# Side-chain preferences of a minibinder against a PepSY domain-containing protein

A tryptophan on a β-strand marks the binding site considered here, on a PepSY domain-containing protein from *Limosilactobacillus*. An 89-residue minibinder pairs its first strand with this strand and rests its first helix against a neighbouring target helix. All structures are modelled, so every effect on binding should be read as a prediction, not a measurement.

Target sequence: MVSVLGLAGLAGYSAGYLLADRGLSSEQVLRHVINTFEANGEIIGTWIHKHPEKYPYQDSILRVYHGGFRQQVGYEILSYEFFVDRRTGTVVELQLTDSTEAK

Starting binder: QPEPAIFESRFLDDWIFRNASYVEFDKITGTYTLELNGRTFEIPADNPPDAANPFPDLDRDRLTAIFGDDPALIDRIARAFDDYLAARQ

Folding the sequences together gives this model.
């Protein structure tokens, strides 16, 4: 089971999706990222900024959500930082930012 | 440790995700870290309903313990909670 706030997916999904052409909410993006990566190991922490930010990409500027997650893989906790295109849900950047031993 | 959490009954979780500019969850500590109105708060994830109250309200003393003495913020949360309860009827 996953979700940064437990119930945020159902309620936020219902309430925040009234304008279909506005792209994904931060909650939807975080749920998408968790679902995409949880098969690689238990996700034990997540974070996300609510408001998209500008992300220069080739000859254009994307609107991206900036967040991260921590994942336990064996005896290590891997911390990732992501940038996800608000319109498409595409992970445009994923960085390993830290690796520590799990207690 | 909320697993599988009382997801659909956790009003505060839903409200935080919709209103905070930054939300972090740490499953090991069972703690949310969030930014609201330029202030940072750390709160426990585990907030089960009061068994003696089948439609529990968030207690203003509990909100004050979580968010400090900020009457405007607490009133805003309390009103949103009343609206949430009314919508569930």
């Amino acid at each position: 089971m996953v979700s940064v706030l437990g119930l945020a997916g159902l309620a936020g999904y219902s309430a925040g999706y009234l304008l279909a052409d506005r792209g994904l909410s931060s909650e939807q993006v975080l749920r998408h990222v968790i679902n995409t990566f949880e098969a690689n190991g238990e996700i034990i922490g997540t974070w996300i900024h609510k408001h998209p930010e500008k992300y220069p990409y080739q000859d254009s500027i994307l609107r991206v959500y900036h967040g991260g997650f921590r994942q336990q893989v064996g005896y290590e906790i891997l911390s990732y930082e992501f940038f996800v295109d608000r319109r498409t849900g595409t992970v445009v950047e994923l960085q390993l930012t830290d690796s520590t031993e799990a207690k | 440790q909320p697993e599988p959490a009382i997801f659909e009954s956790r009003f505060l979780d839903d409200w935080i995700f919709r209103n905070a500019s930054y939300v972090e969850f740490d499953k090991i500590t069972g703690t949310y870290t969030l930014e609201l109105n330029g202030r940072t708060f750390e709160i426990p994830a585990d907030n089960p309903p009061d068994a003696a109250n089948p439609f529990p309200d968030l207690d203003r003393d509990r909100l004050t313990a979580i968010f400090g003495d900020d009457p405007a913020l607490i009133d805003r949360i309390a009103r949103a909670f009343d609206d949430y309860l009314a919508a569930r009827q």

Each variant introduces replacements into the running best, initially the starting binder.

## 1. S21E and Y22R

Together, S21E and Y22R in the first strand leave predicted binding essentially unchanged, and neither is kept. Glu21 retains the backbone hydrogen bond to target Lys50. Arg22 lies against target Trp47 and His49, as tyrosine does, and adds a hydrogen bond to His49. The binder shifts, bringing its Glu3 to target Ile34 and Thr46 without net benefit.

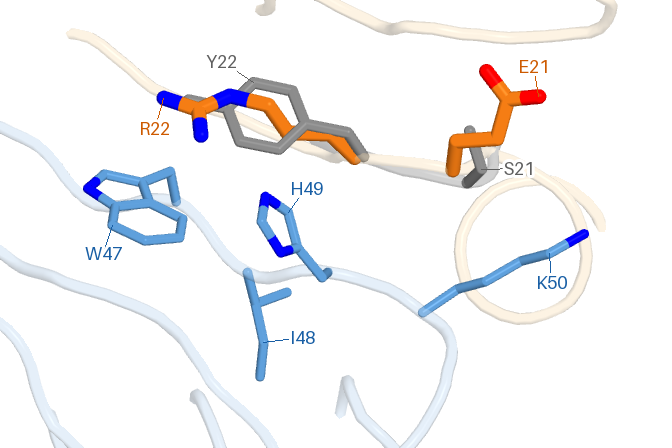
S21E and Y22R beside target Trp47, Ile48, His49 and Lys50, with old side chains gray, new ones orange and target residues blue. Only one of the repeated predictions is pictured each time, with dashes for its possible hydrogen bonds; the text counts only contacts that most of the models share.

## 2. S21D

With S21D, the modelled interface improves, and this variant becomes the running best. Asp21 keeps serine's backbone bond to target Lys50 and, in a shifted pose, touches and hydrogen-bonds to target His51. A short carboxylate plausibly suits this loop of lysine and histidine.

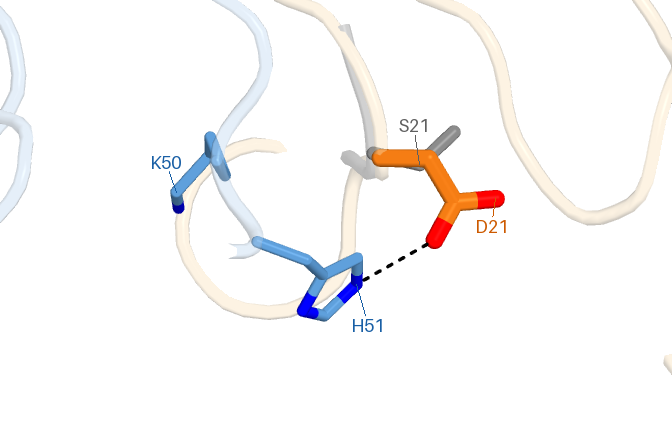
S21D beside target Lys50 and His51.

## 3. V23S and Y32I

The variant carrying V23S and Y32I is predicted to bind worse. Ser23 preserves strand pairing with target Ile48 but loses valine's contact with target Lys50, and the pose moves. Position 32, in the binder's second strand, makes no lasting target contact with either side chain. Lost packing or a disturbed binder sheet could be responsible.

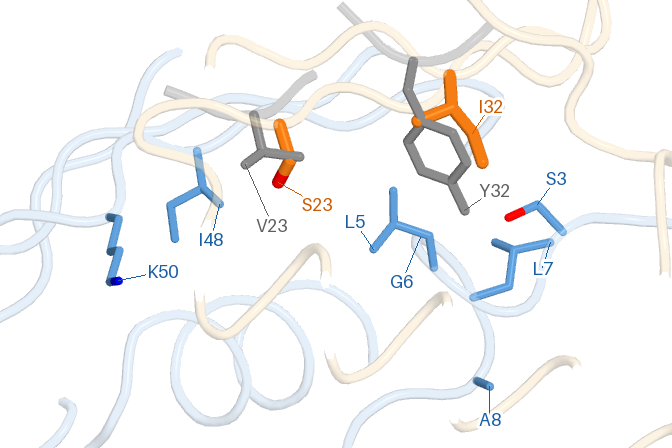
V23S and Y32I with target Ile48, Lys50 and N-terminal residues including Leu5 and Leu7.

## 4. D59T and R62E

Predicted binding is much stronger with D59T and R62E, and both are carried forward. Neither loop position 59 nor position 62 in the second helix steadily touches the target, before or after. Elsewhere, binder Pro49 settles against target Leu30 and binder Lys27 against target Glu42, while binder Asp13 nears target Glu27 and binder Ile28 leaves target Ile44. The benefit appears indirect, and these contacts do not readily explain its size.

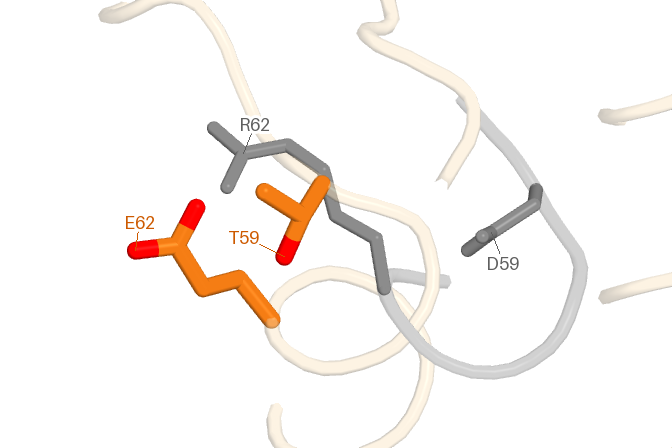
D59T and R62E, with the old binder laid onto the new pose and no target residue near enough to draw.

## 5. F17R and K27A

Combining F17R with K27A makes the modelled interface deteriorate sharply. Phe17, in the first helix, rests against target Glu27 and Leu30, whereas arginine only grazes target Ser26, Leu30 and Thr46. In the binder's loop, Ala27 still holds target Ile44 but loses lysine's salt bridge to target Glu42. This variant alone cannot apportion the loss.

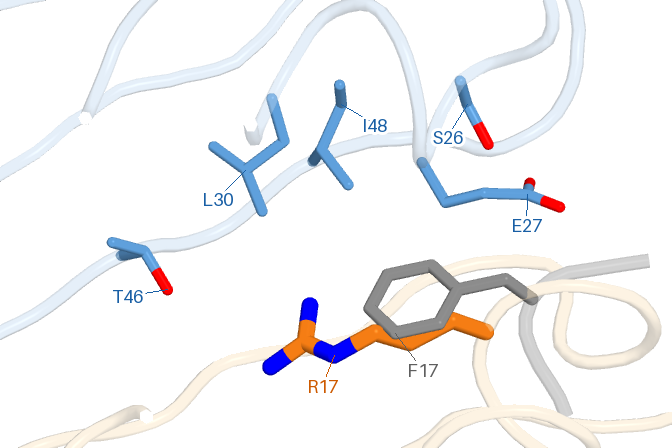
F17R among target Ser26, Glu27, Leu30, Thr46 and Ile48.

## 6. F17V

F17V alone gives much lower predicted affinity. Valine still touches target Glu27 and gains a backbone hydrogen bond to target Lys50, but no longer reaches target Leu30. Hydrophobic character therefore seems insufficient without the reach of the phenyl ring.

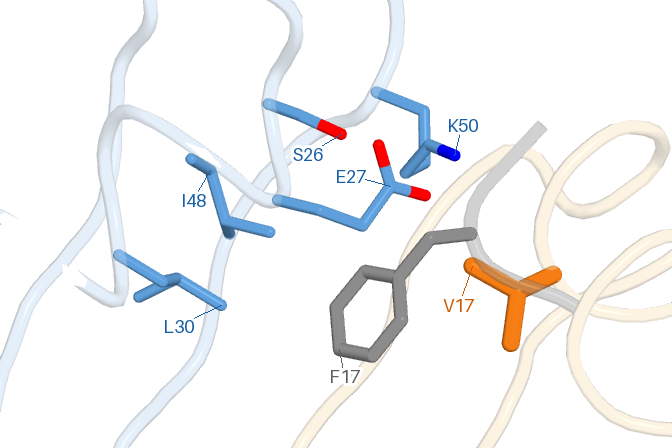
F17V with target Ser26, Glu27, Leu30, Ile48 and Lys50.

## 7. D13E and T33V

With D13E and T33V, the design is predicted to bind far worse. In the first helix, Glu13 loses aspartate's salt bridge to target Arg31 yet remains near the like charge of target Glu27. Binder Pro49 also loses its hold on the target helix. Second-strand position 33 has no stable target contact either way, although an effect through the fold remains possible.

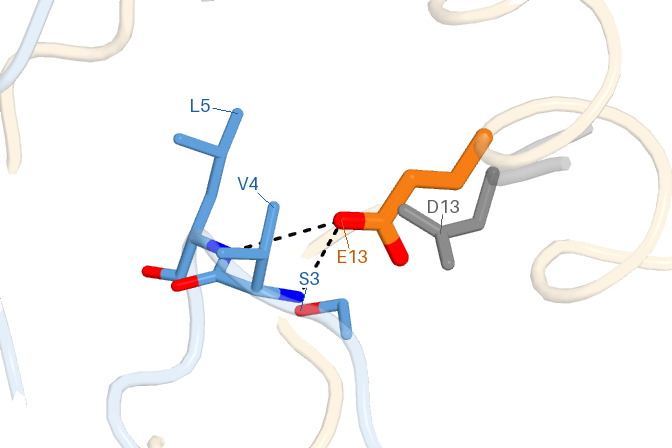
D13E near target Ser3, Val4 and Leu5, with the old binder laid onto the new pose.

## 8. K27P and L36V

Predicted binding is far weaker after K27P and L36V, and the binder cannot be placed reliably. Proline lacks an amide hydrogen and restricts the backbone, so it may disrupt the main-chain bond between binder Lys27 and target Ile44. Binder Leu36, in the second strand, has no persistent target contact, but its replacement may also contribute.

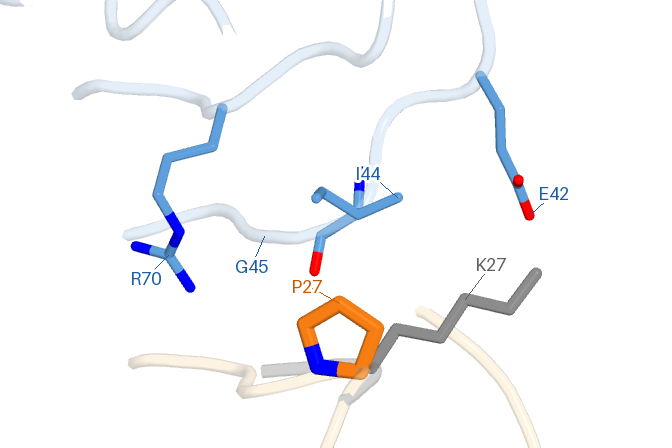
K27P laid onto the earlier pose, beside target Glu42, Ile44, Gly45 and Arg70.

## 9. K27A

On its own, K27A leaves predicted affinity about level and is not adopted. Alanine gives up the salt bridge to target Glu42 while retaining the backbone bond and packing with target Ile44. The bridge thus looks dispensable, which points to F17R as the main liability in variant 5.

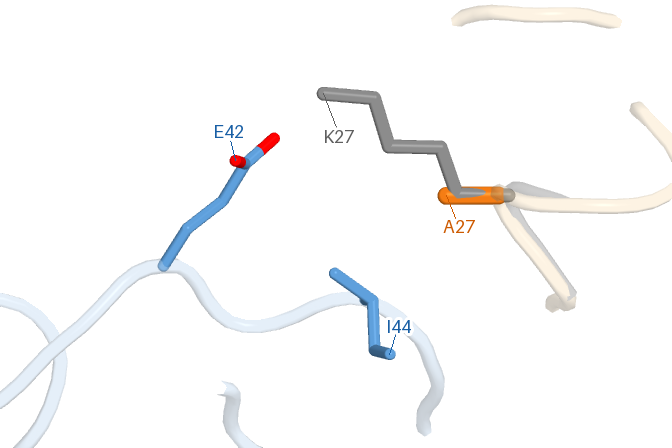
K27A beside target Glu42 and Ile44.

## 10. D50Y

The loop replacement D50Y weakens predicted binding. Tyrosine keeps contact with target Ile34 and removes a like charge near target Glu38, but the backbone hydrogen bonds from binder positions 50 and 51 to target Arg31 disappear. The loop's fit apparently matters more than relief of that repulsion.

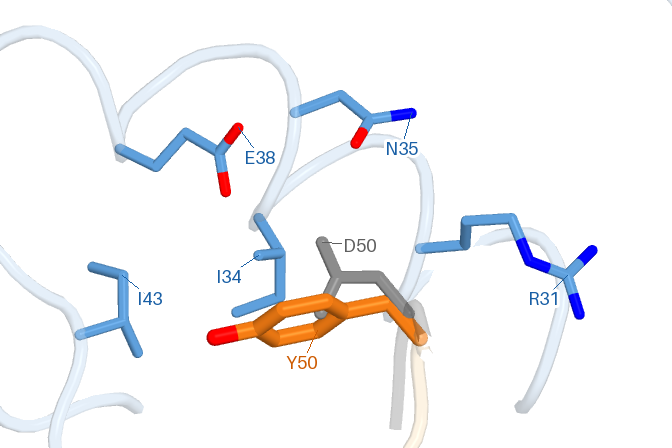
D50Y with target Arg31, Ile34, Asn35, Glu38 and Ile43.

## 11. D21Y

The modelled interface deteriorates greatly with D21Y. Asp21 pairs with the backbone of target Lys50, whereas the tyrosine variant has no dependable placement. Since serine, aspartate and glutamate all support this pairing, the bulky ring may be difficult to accommodate.

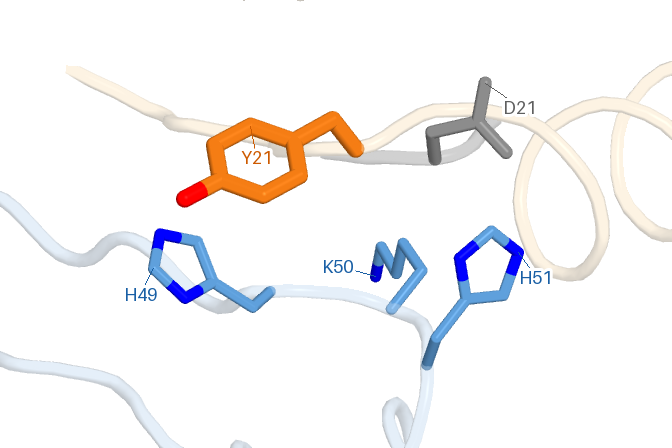
D21Y beside target His49, Lys50 and His51.

## 12. E24W

Predicted affinity is far lower with E24W, and the binding arrangement becomes uncertain. In the first strand, Glu24 lies against target Trp47 and forms a salt bridge with target Arg70. Tryptophan cannot supply that charge and may crowd the target's own indole ring.

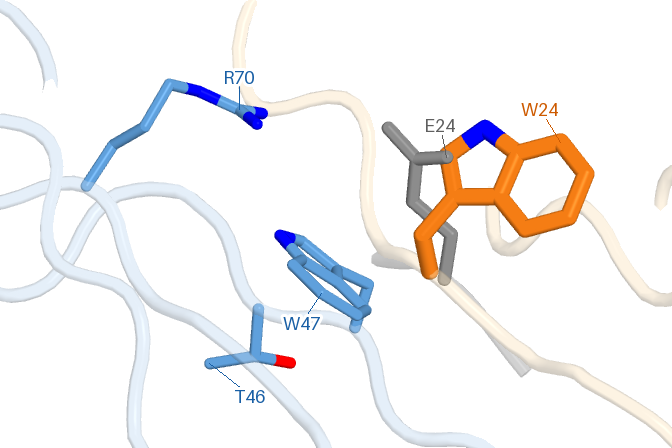
E24W laid onto the earlier pose, with target Thr46, Trp47 and Arg70.

## 13. Y22W and P49Y

Y22W with P49Y yields much weaker predicted binding. Trp22 touches target His49 but loses target Trp47. Tyr49 keeps target Ile34 and reaches target Thr46, but abandons proline's contacts with target Leu30 and Arg31. Neighbouring binder Asp50 disengages too. Either replacement could account for the decline.

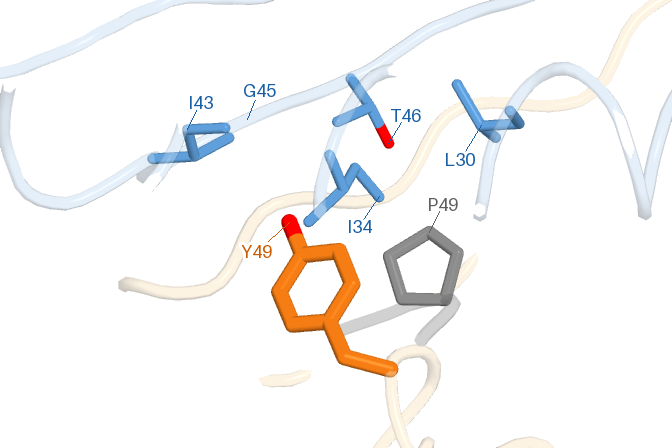
P49Y among target Leu30, Ile34, Ile43, Gly45 and Thr46.

## 14. P49Q

The P49Q variant is predicted to bind much worse. Proline nestles against target Leu30 and Ile34, with its backbone bonded to target Arg31. Glutamine sustains none of this, and binder Asp50 again detaches. A compact, nonpolar ring probably both fits the patch and shapes the loop.

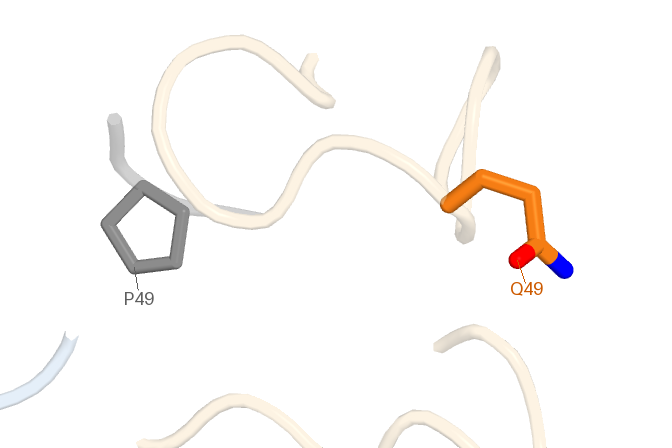
P49Q, with the old binder laid onto the new pose and no target residue within drawing range.

## 15. Y22F and D26H

Y22F and D26H together lower predicted affinity. Phe22 preserves tyrosine's contacts with target Trp47 and His49. At the end of the same strand, His26 loses aspartate's salt bridge to target Arg70 and merely brushes target Ile44. The lost charge pair is the likelier cause, though it is not isolated.

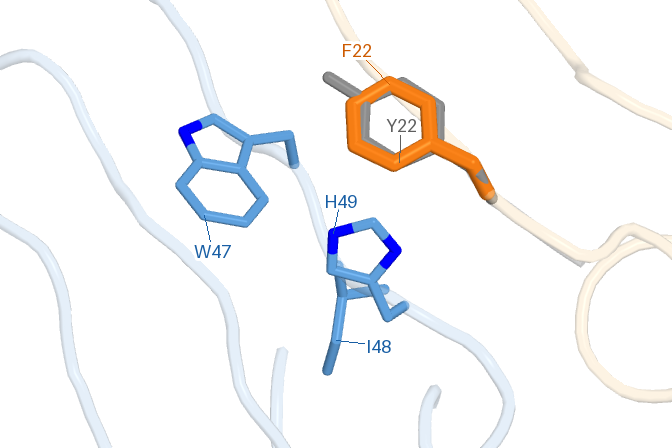
Y22F beside target Trp47, Ile48 and His49.

## 16. D26N and K27E

With D26N and K27E, the modelled interface deteriorates severely, leaving no trustworthy pose. Asn26 removes the charge that pairs with target Arg70, while Glu27 would put an acid near target Glu42. Because alanine is tolerated at position 27, the missing lysine alone is an unlikely explanation.

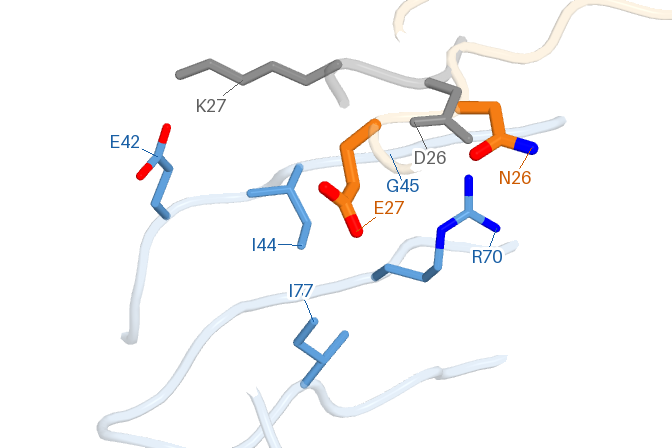
D26N and K27E with target Glu42, Ile44, Gly45, Arg70 and Ile77.

## The resulting design and the target's preferences

The best design overall is variant 4, which carries S21D, D59T and R62E and is predicted to bind far better than the start. Its interface is modelled with confidence, although the contact with target His51 seen in variant 2 does not persist.

Final binder: QPEPAIFESRFLDDWIFRNADYVEFDKITGTYTLELNGRTFEIPADNPPDAANPFPDLTRDELTAIFGDDPALIDRIARAFDDYLAARQ

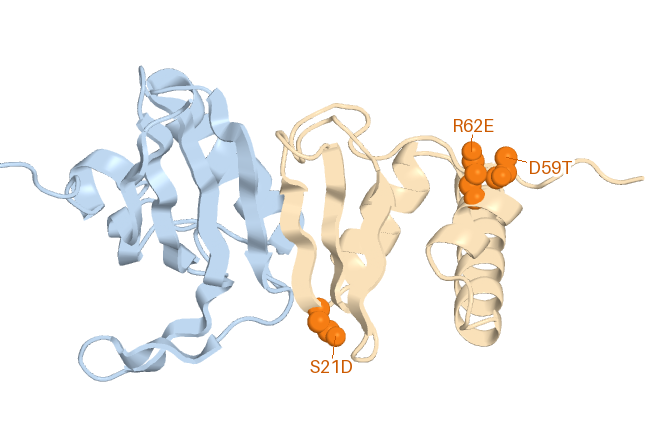
The final complex, with the target pale blue, the binder pale orange and side chains that differ from the start as orange spheres.

The predictions favor a binder whose residues 21 to 27 pair through the backbone with target Lys50, Ile48, Thr46 and Ile44. Along this stretch they favor aspartate at 21 and glutamate at 24, the latter meeting target Trp47 and Arg70. Paired replacements suggest, less firmly, keeping valine at 23, an acid at 26 and a side chain at 22 that spans target Trp47 and His49. Position 27 accepts lysine or alanine.

Against the target helix bearing Leu30, Arg31 and Ile34, the models prefer binder Phe17, Pro49 and Asp50, and probably Asp13. Binder Thr59 and Glu62 help as a pair without steady target contact. The predictions argue against bulky aromatics at 21, 24 and 50, a smaller or charged residue at 17, removal of Pro49 and, more tentatively, proline or glutamate at 27.